# Self-Study: A Minibinder on a Helical Face of an Isomerase

The surface in question is a mostly helical patch, rich in small alanines and dotted with acidic side chains, with a loop running along one edge. It belongs to 5-carboxymethyl-2-hydroxymuconate Delta-isomerase from Rhodobacterales, and a 93-residue minibinder covers it. Every structure and every outcome described here is calculated; nothing has been measured at the bench.

Target sequence: MPHIVVEYAGLDLPEGLIEALTEAMAAHPEVPETAVKLRAYRADSFRLLSGETAFVNVTLRLMDTRPEVQHMELADAALAVLETHLPGSCALGVETASIPRSSFRKRGGLSEA

Starting binder: GDTLRLEVDGKPVEIPYDDDDVAEMKKRPVKETFTLDGVEYRLTFFLIEREEVLDDGRRVLRRTWRLKVKPLDGSKEPKVKVDPPTQDIPLDN

Here is the predicted structure of the unmutated complex.
Amino acid sequence: MPHIVVEYAGLDLPEGLIEALTEAMAAHPEVPETAVKLRAYRADSFRLLSGETAFVNVTLRLMDTRPEVQHMELADAALAVLETHLPGSCALGVETASIPRSSFRKRGGLSEA
Amino acid sequence: GDTLRLEVDGKPVEIPYDDDDVAEMKKRPVKETFTLDGVEYRLTFFLIEREEVLDDGRRVLRRTWRLKVKPLDGSKEPKVKVDPPTQDIPLDN
């Protein structure tokens, strides 16, 4: 982990954004490259009271064993990627969610332990 | 040109970069290789810029370097520091 969840509406995600987001997370010294996973969801319906015509919101799902400074560093990196790929008419947000390690279970392919 | 200064296991390394490099590394991480003491390394680096308002009200563009160094021969990952890790560029007037 991290898992990157992208929620958006009002535009198509630009070419290269998903790649840049995953790469920006993997560039952090404390993030194993093979642990980074991303999925994106377009909202069927949306409304923004700000007058902006689109939004992209990113949730970084991180183990609760990571110190808060890593949450901030990863969120800063994610927002920087969004700002360089998306127009100013697009509302942007990044948040982190702490996932309890004690209840997390996973299986990856045949090589993971 | 500018120079990225880092320490790899306490040894100094300088990596040149230019304005085209800055433009690219603001969008996504950039990868380069360098050699130190006969070992080749992959440097992955990313530049985060954000407008900040200082305590005295001045506006700056805070430039922060994020980087990762891996040896290409499969040896242990080194301890890495960047100097300076952040830089404030004045935006006011």

In the starting model, the binder's Phe46 and Ile48, on strand 4, lie over target alanines, including Ala77. Binder Arg28 and Pro29, in a loop, meet target Glu23 and its neighbors, while binder Lys68, on strand 5, reaches the target loop around Val31. Each candidate below changes the parent, meaning the best design so far; the first parent is the starting design.

## 1. Lys26 and Lys68

What happens when Lys26 to Asn, on helix 1, is combined with Lys68 to Glu, on strand 5?

The candidate underperforms the parent in silico by a wide margin, so the parent stays. In the parent, Lys68 hydrogen-bonds to the backbone of target Ala26 and Val31 and lies against Ala27 and Pro29, while the backbone of Lys26 hydrogen-bonds to target Thr84. The candidate's modelled placement is too uncertain to read new contacts. Glutamate reverses lysine's charge, which may cost the Lys68 contacts, but the two swaps are not separated.

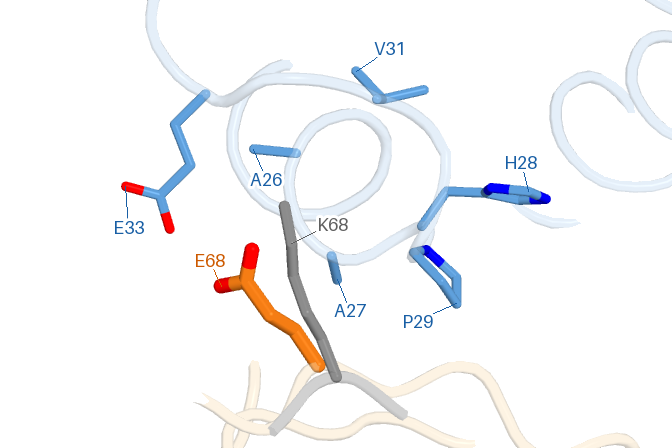
Binder Lys68 (gray) to Glu (orange), laid onto the earlier pose, near target Ala26, Ala27, Pro29 and Val31 (blue). In every panel, a dashed line is a polar contact in that particular model; the discussion ignores those that don't recur across predictions.

## 2. Arg28 and Leu67

How does the parent respond to Arg28 to Tyr, in the loop after helix 1, together with Leu67 to Met, on strand 5?

A large loss is predicted, and the parent is kept. Arg28 rests on target Ala20 and forms a salt bridge with target Glu23; Leu67 only grazes target Ala27 and Pro29. No reliable contacts can be read for the replacements. Tyrosine has no positive charge to offer Glu23, a likely part of the problem, though Met67 could also contribute.

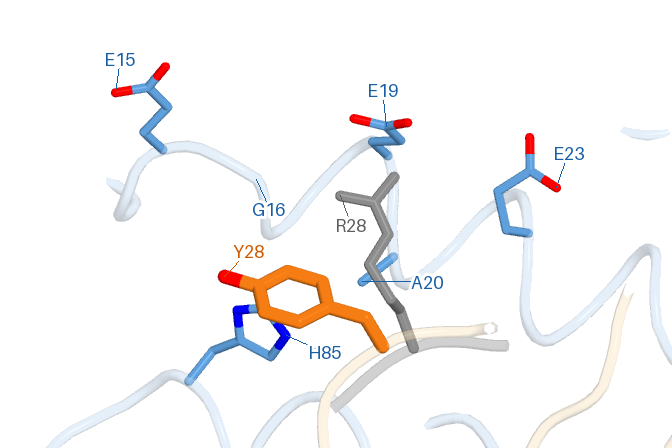
Binder Arg28 to Tyr, with target Ala20, Glu23 and nearby residues.

## 3. Lys26, Pro29 and Leu67

Three swaps arrive at once: Lys26 to Tyr, Pro29 to Ala and Leu67 to Ile. Does the interface tolerate them?

The calculation strongly disfavors this candidate, and the parent is unchanged. Pro29 sits in the binder's loop against target Glu23, Ala24 and Ala27; Lys26 contributes its backbone hydrogen bond to target Thr84, and Leu67 makes only slight contact. The model gives no dependable view of what replaces them. Alanine is smaller than proline and may cover less of the patch, but three simultaneous swaps leave the blame shared.

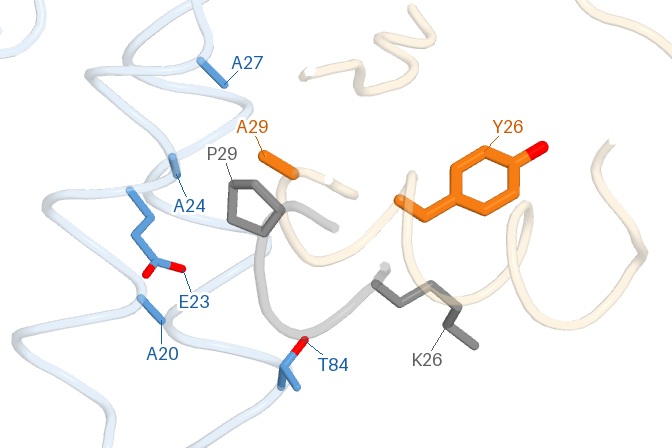
Binder Pro29 to Ala and Lys26 to Tyr, with target Glu23, Ala24, Ala27 and Thr84.

## 4. Phe46 and Leu67

Phe46 to Val, on strand 4, is paired with Leu67 to Met. What is the effect?

The predicted effect is negative and large; the parent carries on. Phe46 presses against target Ala24, Ala77 and Val81, a greasy patch. Valine is also greasy but much smaller and not aromatic, so it probably fills less of that space. The candidate's pose is not trustworthy enough to confirm this, and Met67 changes alongside it.

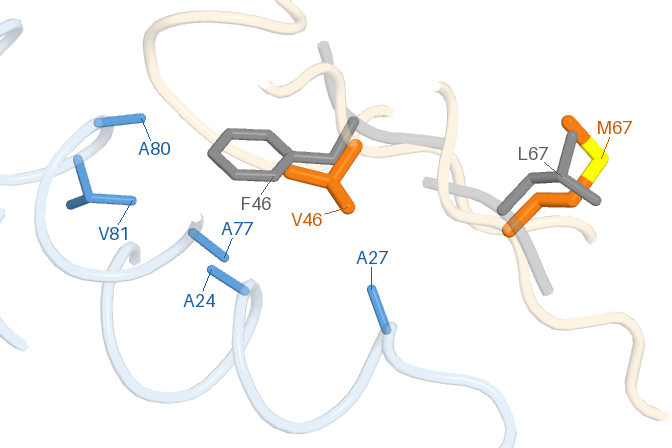
Binder Phe46 to Val and Leu67 to Met, with target Ala24, Ala27, Ala77 and Val81.

## 5. Lys27, Glu32 and Arg66

Consider Lys27 to Arg on helix 1, Glu32 to Lys on strand 3 and Arg66 to Met on strand 5. Where does this trio lead?

It is expected to enhance affinity, and it becomes the new parent. Lys27 has only loose contacts, whereas Arg27 hydrogen-bonds to the backbone of target Thr84 and to target His85. Arg66 touches only target Glu73; Met66 also covers Ala27, His28 and Ala77, perhaps because an uncharged side chain suits the alanines better. Residue 32 has no steady target contact either way, and Ile48 loses target Ala80. The gain belongs to the trio, not to any one swap.

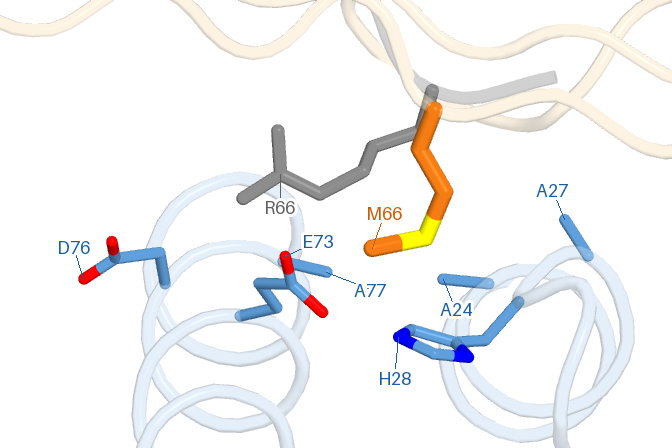
Binder Arg66 to Met, with target Ala27, His28, Glu73 and Ala77.

## 6. Arg28 and Arg50

Can Arg28 to Ile and Arg50 to Tyr, on strand 4, replace two charged side chains?

This candidate underperforms in silico, and the parent stays. Ile28 still lies on target Ala20 and Glu23 and adds Glu19, but Arg28's salt bridge with Glu23 is gone. Arg50 gives up its packing on target Leu79 and its salt bridge with target Glu83; Tyr50 merely brushes Asp76. Binder Lys31 picks up a salt bridge with Glu23. Losing two positive charges beside acidic residues is a plausible cause, with the two shares unresolved.

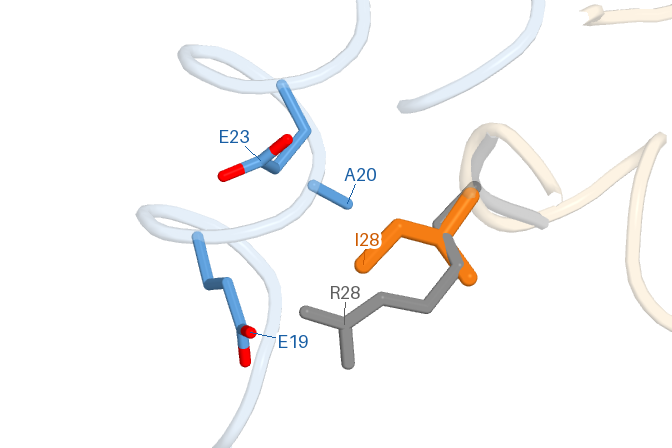
Binder Arg28 to Ile, with target Glu19, Ala20 and Glu23.

## 7. Arg50

What if Arg50 becomes Lys, keeping the positive charge?

The calculation is neutral: the candidate scores about level with the parent, which is retained. Lys50 exchanges target Leu79 and Glu83 for packing and a salt bridge with target Asp76. Binder Lys70 also gains a salt bridge with target Glu112. One acidic partner seems to stand in for another, which would fit the flat result.

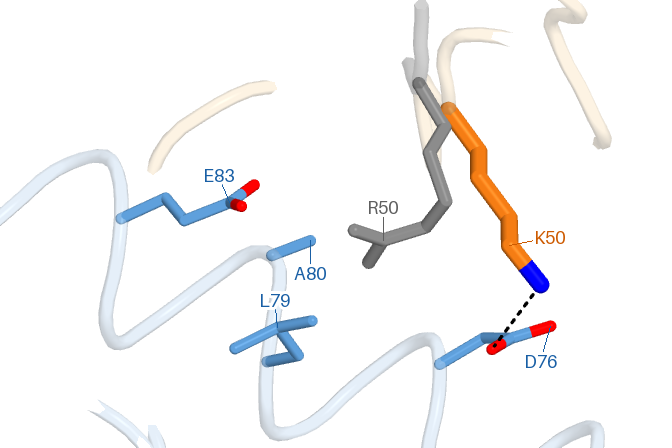
Binder Arg50 to Lys, with target Asp76, Leu79 and Glu83.

## 8. Val22 and Arg50

Now Arg50 to Lys returns, joined by Val22 to Ala on helix 1. Does the companion matter?

A gain is predicted, and this candidate becomes the parent. Lys50 again trades target Leu79 and Glu83 for Asp76. Since that swap alone, on the same parent, is neutral, the difference appears to come with Ala22. Yet residue 22 has no steady target contact before or after, so the contacts do not explain the benefit.

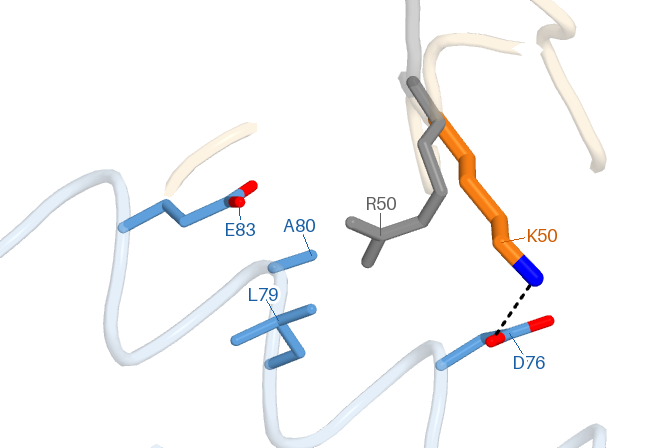
Binder Arg50 to Lys, with target Asp76, Leu79 and Glu83, in the candidate that also carries Val22 to Ala.

## 9. Arg28 and Ile48

How do Arg28 to Glu and Ile48 to Val, on strand 4, fare together?

They are expected to reduce affinity sharply, so the parent remains. Glu28 still lies on target Ala20, but its negative charge now sits close to that of target Glu23, where a salt bridge used to be. Val48 keeps Ile48's contacts with target Asp76 and Ala77, and binder Lys70 gains a salt bridge with target Glu33. Repulsion at residue 28 is the likelier culprit, though Val48 is not cleared.

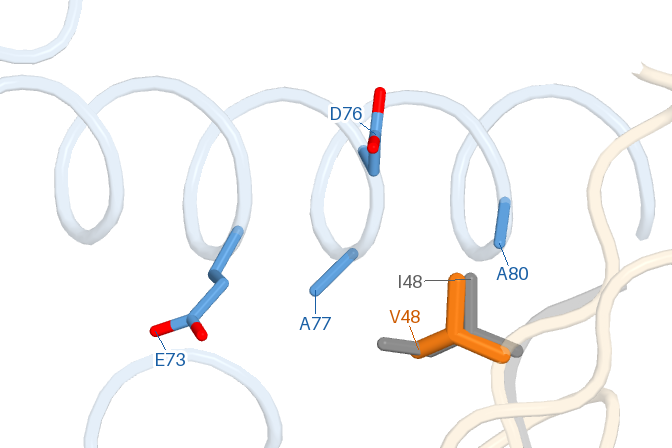
Binder Ile48 to Val, with target Asp76, Ala77 and neighboring residues.

## 10. Arg27, Lys50 and Met66

Arg27 to Lys, Lys50 to Arg and Met66 to Arg restore three starting side chains. What follows?

A loss is predicted, and the parent holds. Lys27 still lies on target Thr84 and His85 but lacks Arg27's hydrogen bonds to both. Arg66 keeps target Glu73 while giving up Ala27, His28 and Ala77. Arg50 returns to target Leu79 and Glu83, and Ile48 regains Ala80. The neutral result for residue 50 earlier makes 27 and 66 the likelier sources, without dividing the loss between them.

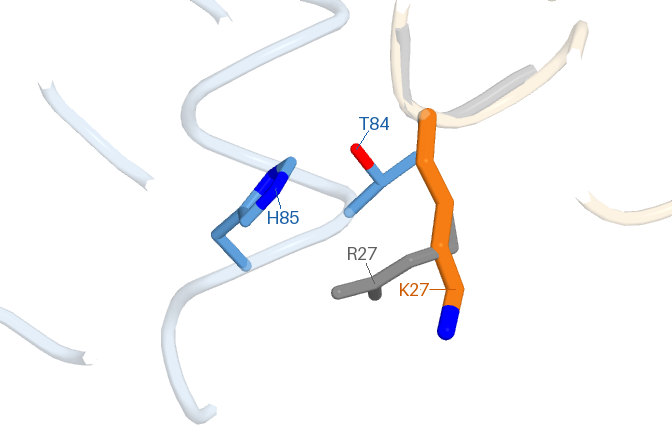
Binder Arg27 to Lys, with target Thr84 and His85.

## 11. Phe46

What does Phe46 to Ser do on its own?

The calculation disfavors it heavily, and the parent is kept. Phe46's contacts with target Ala24, Ala77 and Val81 vanish, and Ser46 finds no steady replacement. Met66 also loses target Ala27 and Ala77, while Ile48 gains Ala80. Serine is small and polar, a poor substitute for a large aromatic ring on a greasy patch.

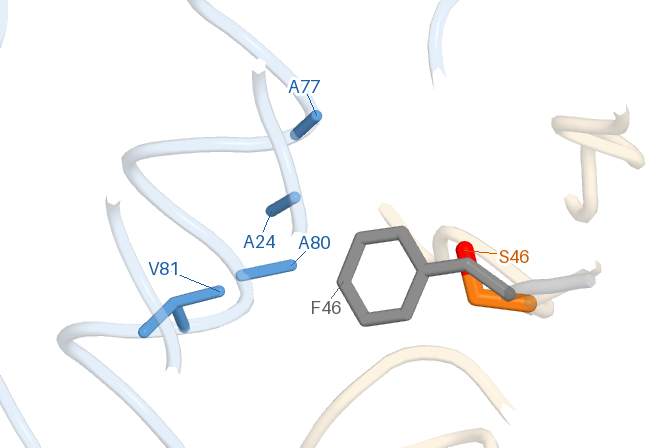
Binder Phe46 to Ser, with target Ala24, Ala77, Ala80 and Val81.

## 12. Phe46 and Lys70

Would Phe46 to Asp, accompanied by Lys70 to Arg on strand 5, be accepted?

The predicted effect is strongly negative, and the parent does not change. No dependable new contacts emerge from the model. Aspartate puts a charge where Phe46 met target Ala24, Ala77 and Val81, which probably weighs heavily. Lys70 only skims target Glu33 and its swap keeps the positive charge, but its share is untested.

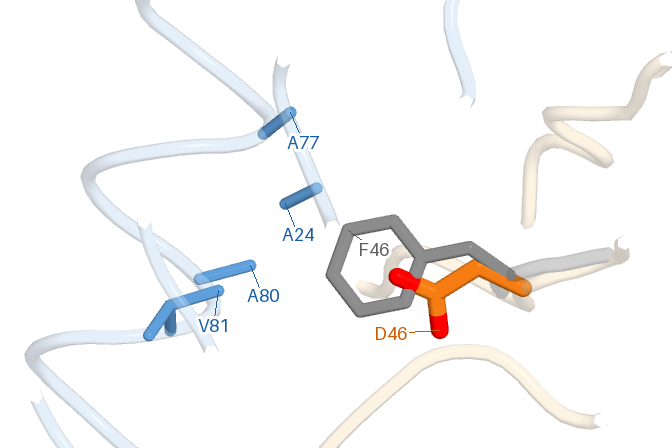
Binder Phe46 to Asp, laid onto the earlier pose, with target Ala24, Ala77, Ala80 and Val81.

## 13. Phe45

Next door on strand 4, Phe45 becomes Ala. Is this aromatic ring equally important?

Here the candidate outperforms the parent in silico and replaces it. Neither Phe45 nor Ala45 makes steady contact with the target. The interface therefore offers no explanation for the gain; it shows only that no direct contact is given up.

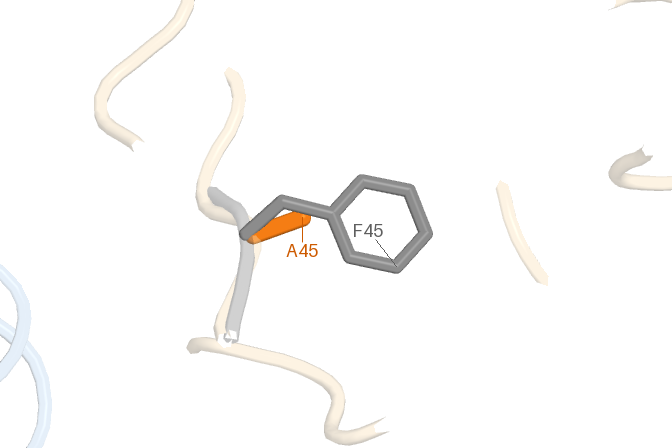
Binder Phe45 to Ala, with no target residue close enough to be drawn.

## 14. Lys68

What if Lys68 becomes Tyr, with nothing else altered?

A large loss is predicted, leaving the parent in place. Lys68 hydrogen-bonds to the backbone of target Ala26, His28 and Val31 and lies on Ala27 and Pro29. Tyr68 keeps only Pro29. An aromatic ring apparently cannot replace lysine's hydrogen bonds here.

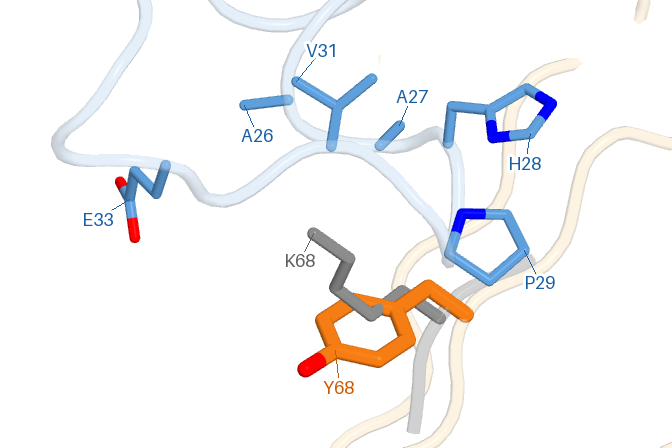
Binder Lys68 to Tyr, with target Ala26, His28, Pro29 and Val31.

## 15. Glu51 and Thr64

Glu51 to Arg, on strand 4, comes with Thr64 to Ser, on strand 5. Do they shift the balance?

Hardly: the calculation rates the candidate about equal to the parent, which is retained. None of the four side chains, old or new, has steady target contact, which fits the absence of a clear effect.

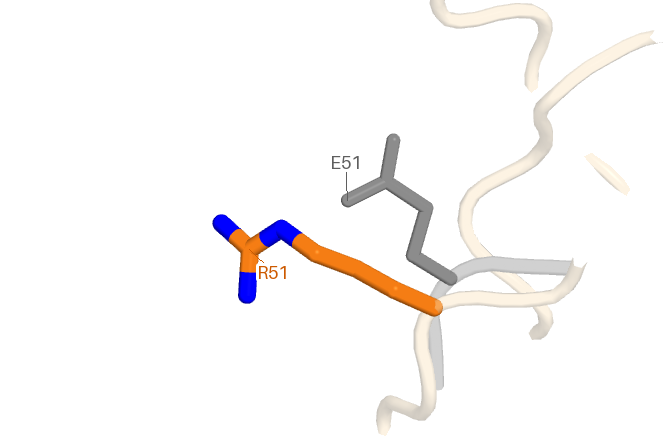
Binder Glu51 to Arg, with no target residue close enough to be drawn.

## 16. Pro29

Finally for this loop, Pro29 becomes Leu by itself. Does a larger greasy side chain serve?

The candidate is expected to reduce affinity greatly, so the parent stands. Leu29 keeps target Glu23 and Ala27 but loses Ala24, and binder Thr44 loses Ala27, while Phe46 gains Ala80. Leucine's different size may disturb the fit, though these modest changes do not fully account for so large a loss.

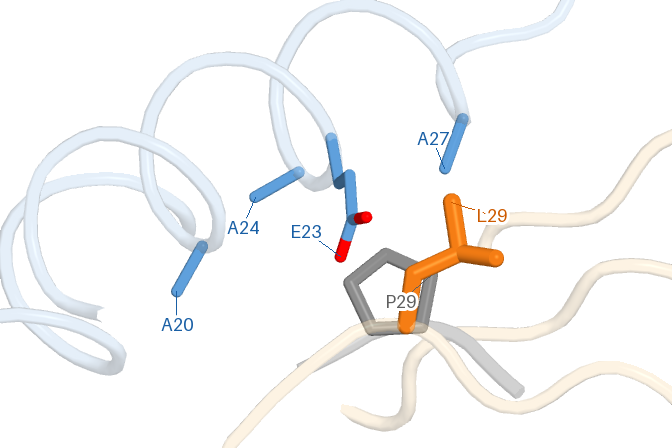
Binder Pro29 to Leu, with target Ala20, Glu23, Ala24 and Ala27.

The best design overall is the parent left standing, with Ala22, Arg27, Lys32, Ala45, Lys50 and Met66. It is predicted to be far better than the starting design.

Final binder: GDTLRLEVDGKPVEIPYDDDDAAEMKRRPVKKTFTLDGVEYRLTAFLIEKEEVLDDGRRVLRRTWMLKVKPLDGSKEPKVKVDPPTQDIPLDN

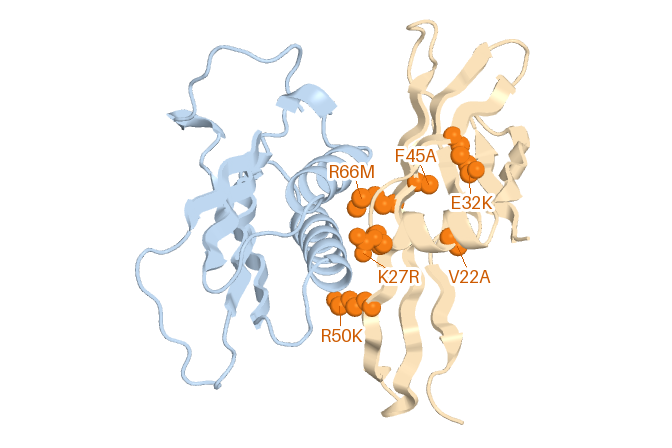
The whole final complex, with the target pale blue, the binder pale orange and the side chains that differ from the start as orange spheres.

## What this target wants from a binder

The predictions favor a large aromatic side chain at binder position 46, over target Ala24, Ala77 and Val81; serine alone is costly there, and valine and aspartate fail in company. They favor lysine at 68, for the backbone of the target loop, and proline at 29, where leucine alone loses heavily.

Positive charge suits the acidic spots. Arginine at 28 pairs with target Glu23, and every candidate that replaces it does worse, though always with a second swap. At 50, lysine and arginine look interchangeable, finding Asp76 or Glu83. Arginine at 27 and methionine at 66 are favored as part of a group; their separate worth is unknown.

Alanine at 22 and 45 is favored too, for reasons the contacts do not reveal. The predictions advise against acidic side chains near Glu23, and against small or polar ones at 46.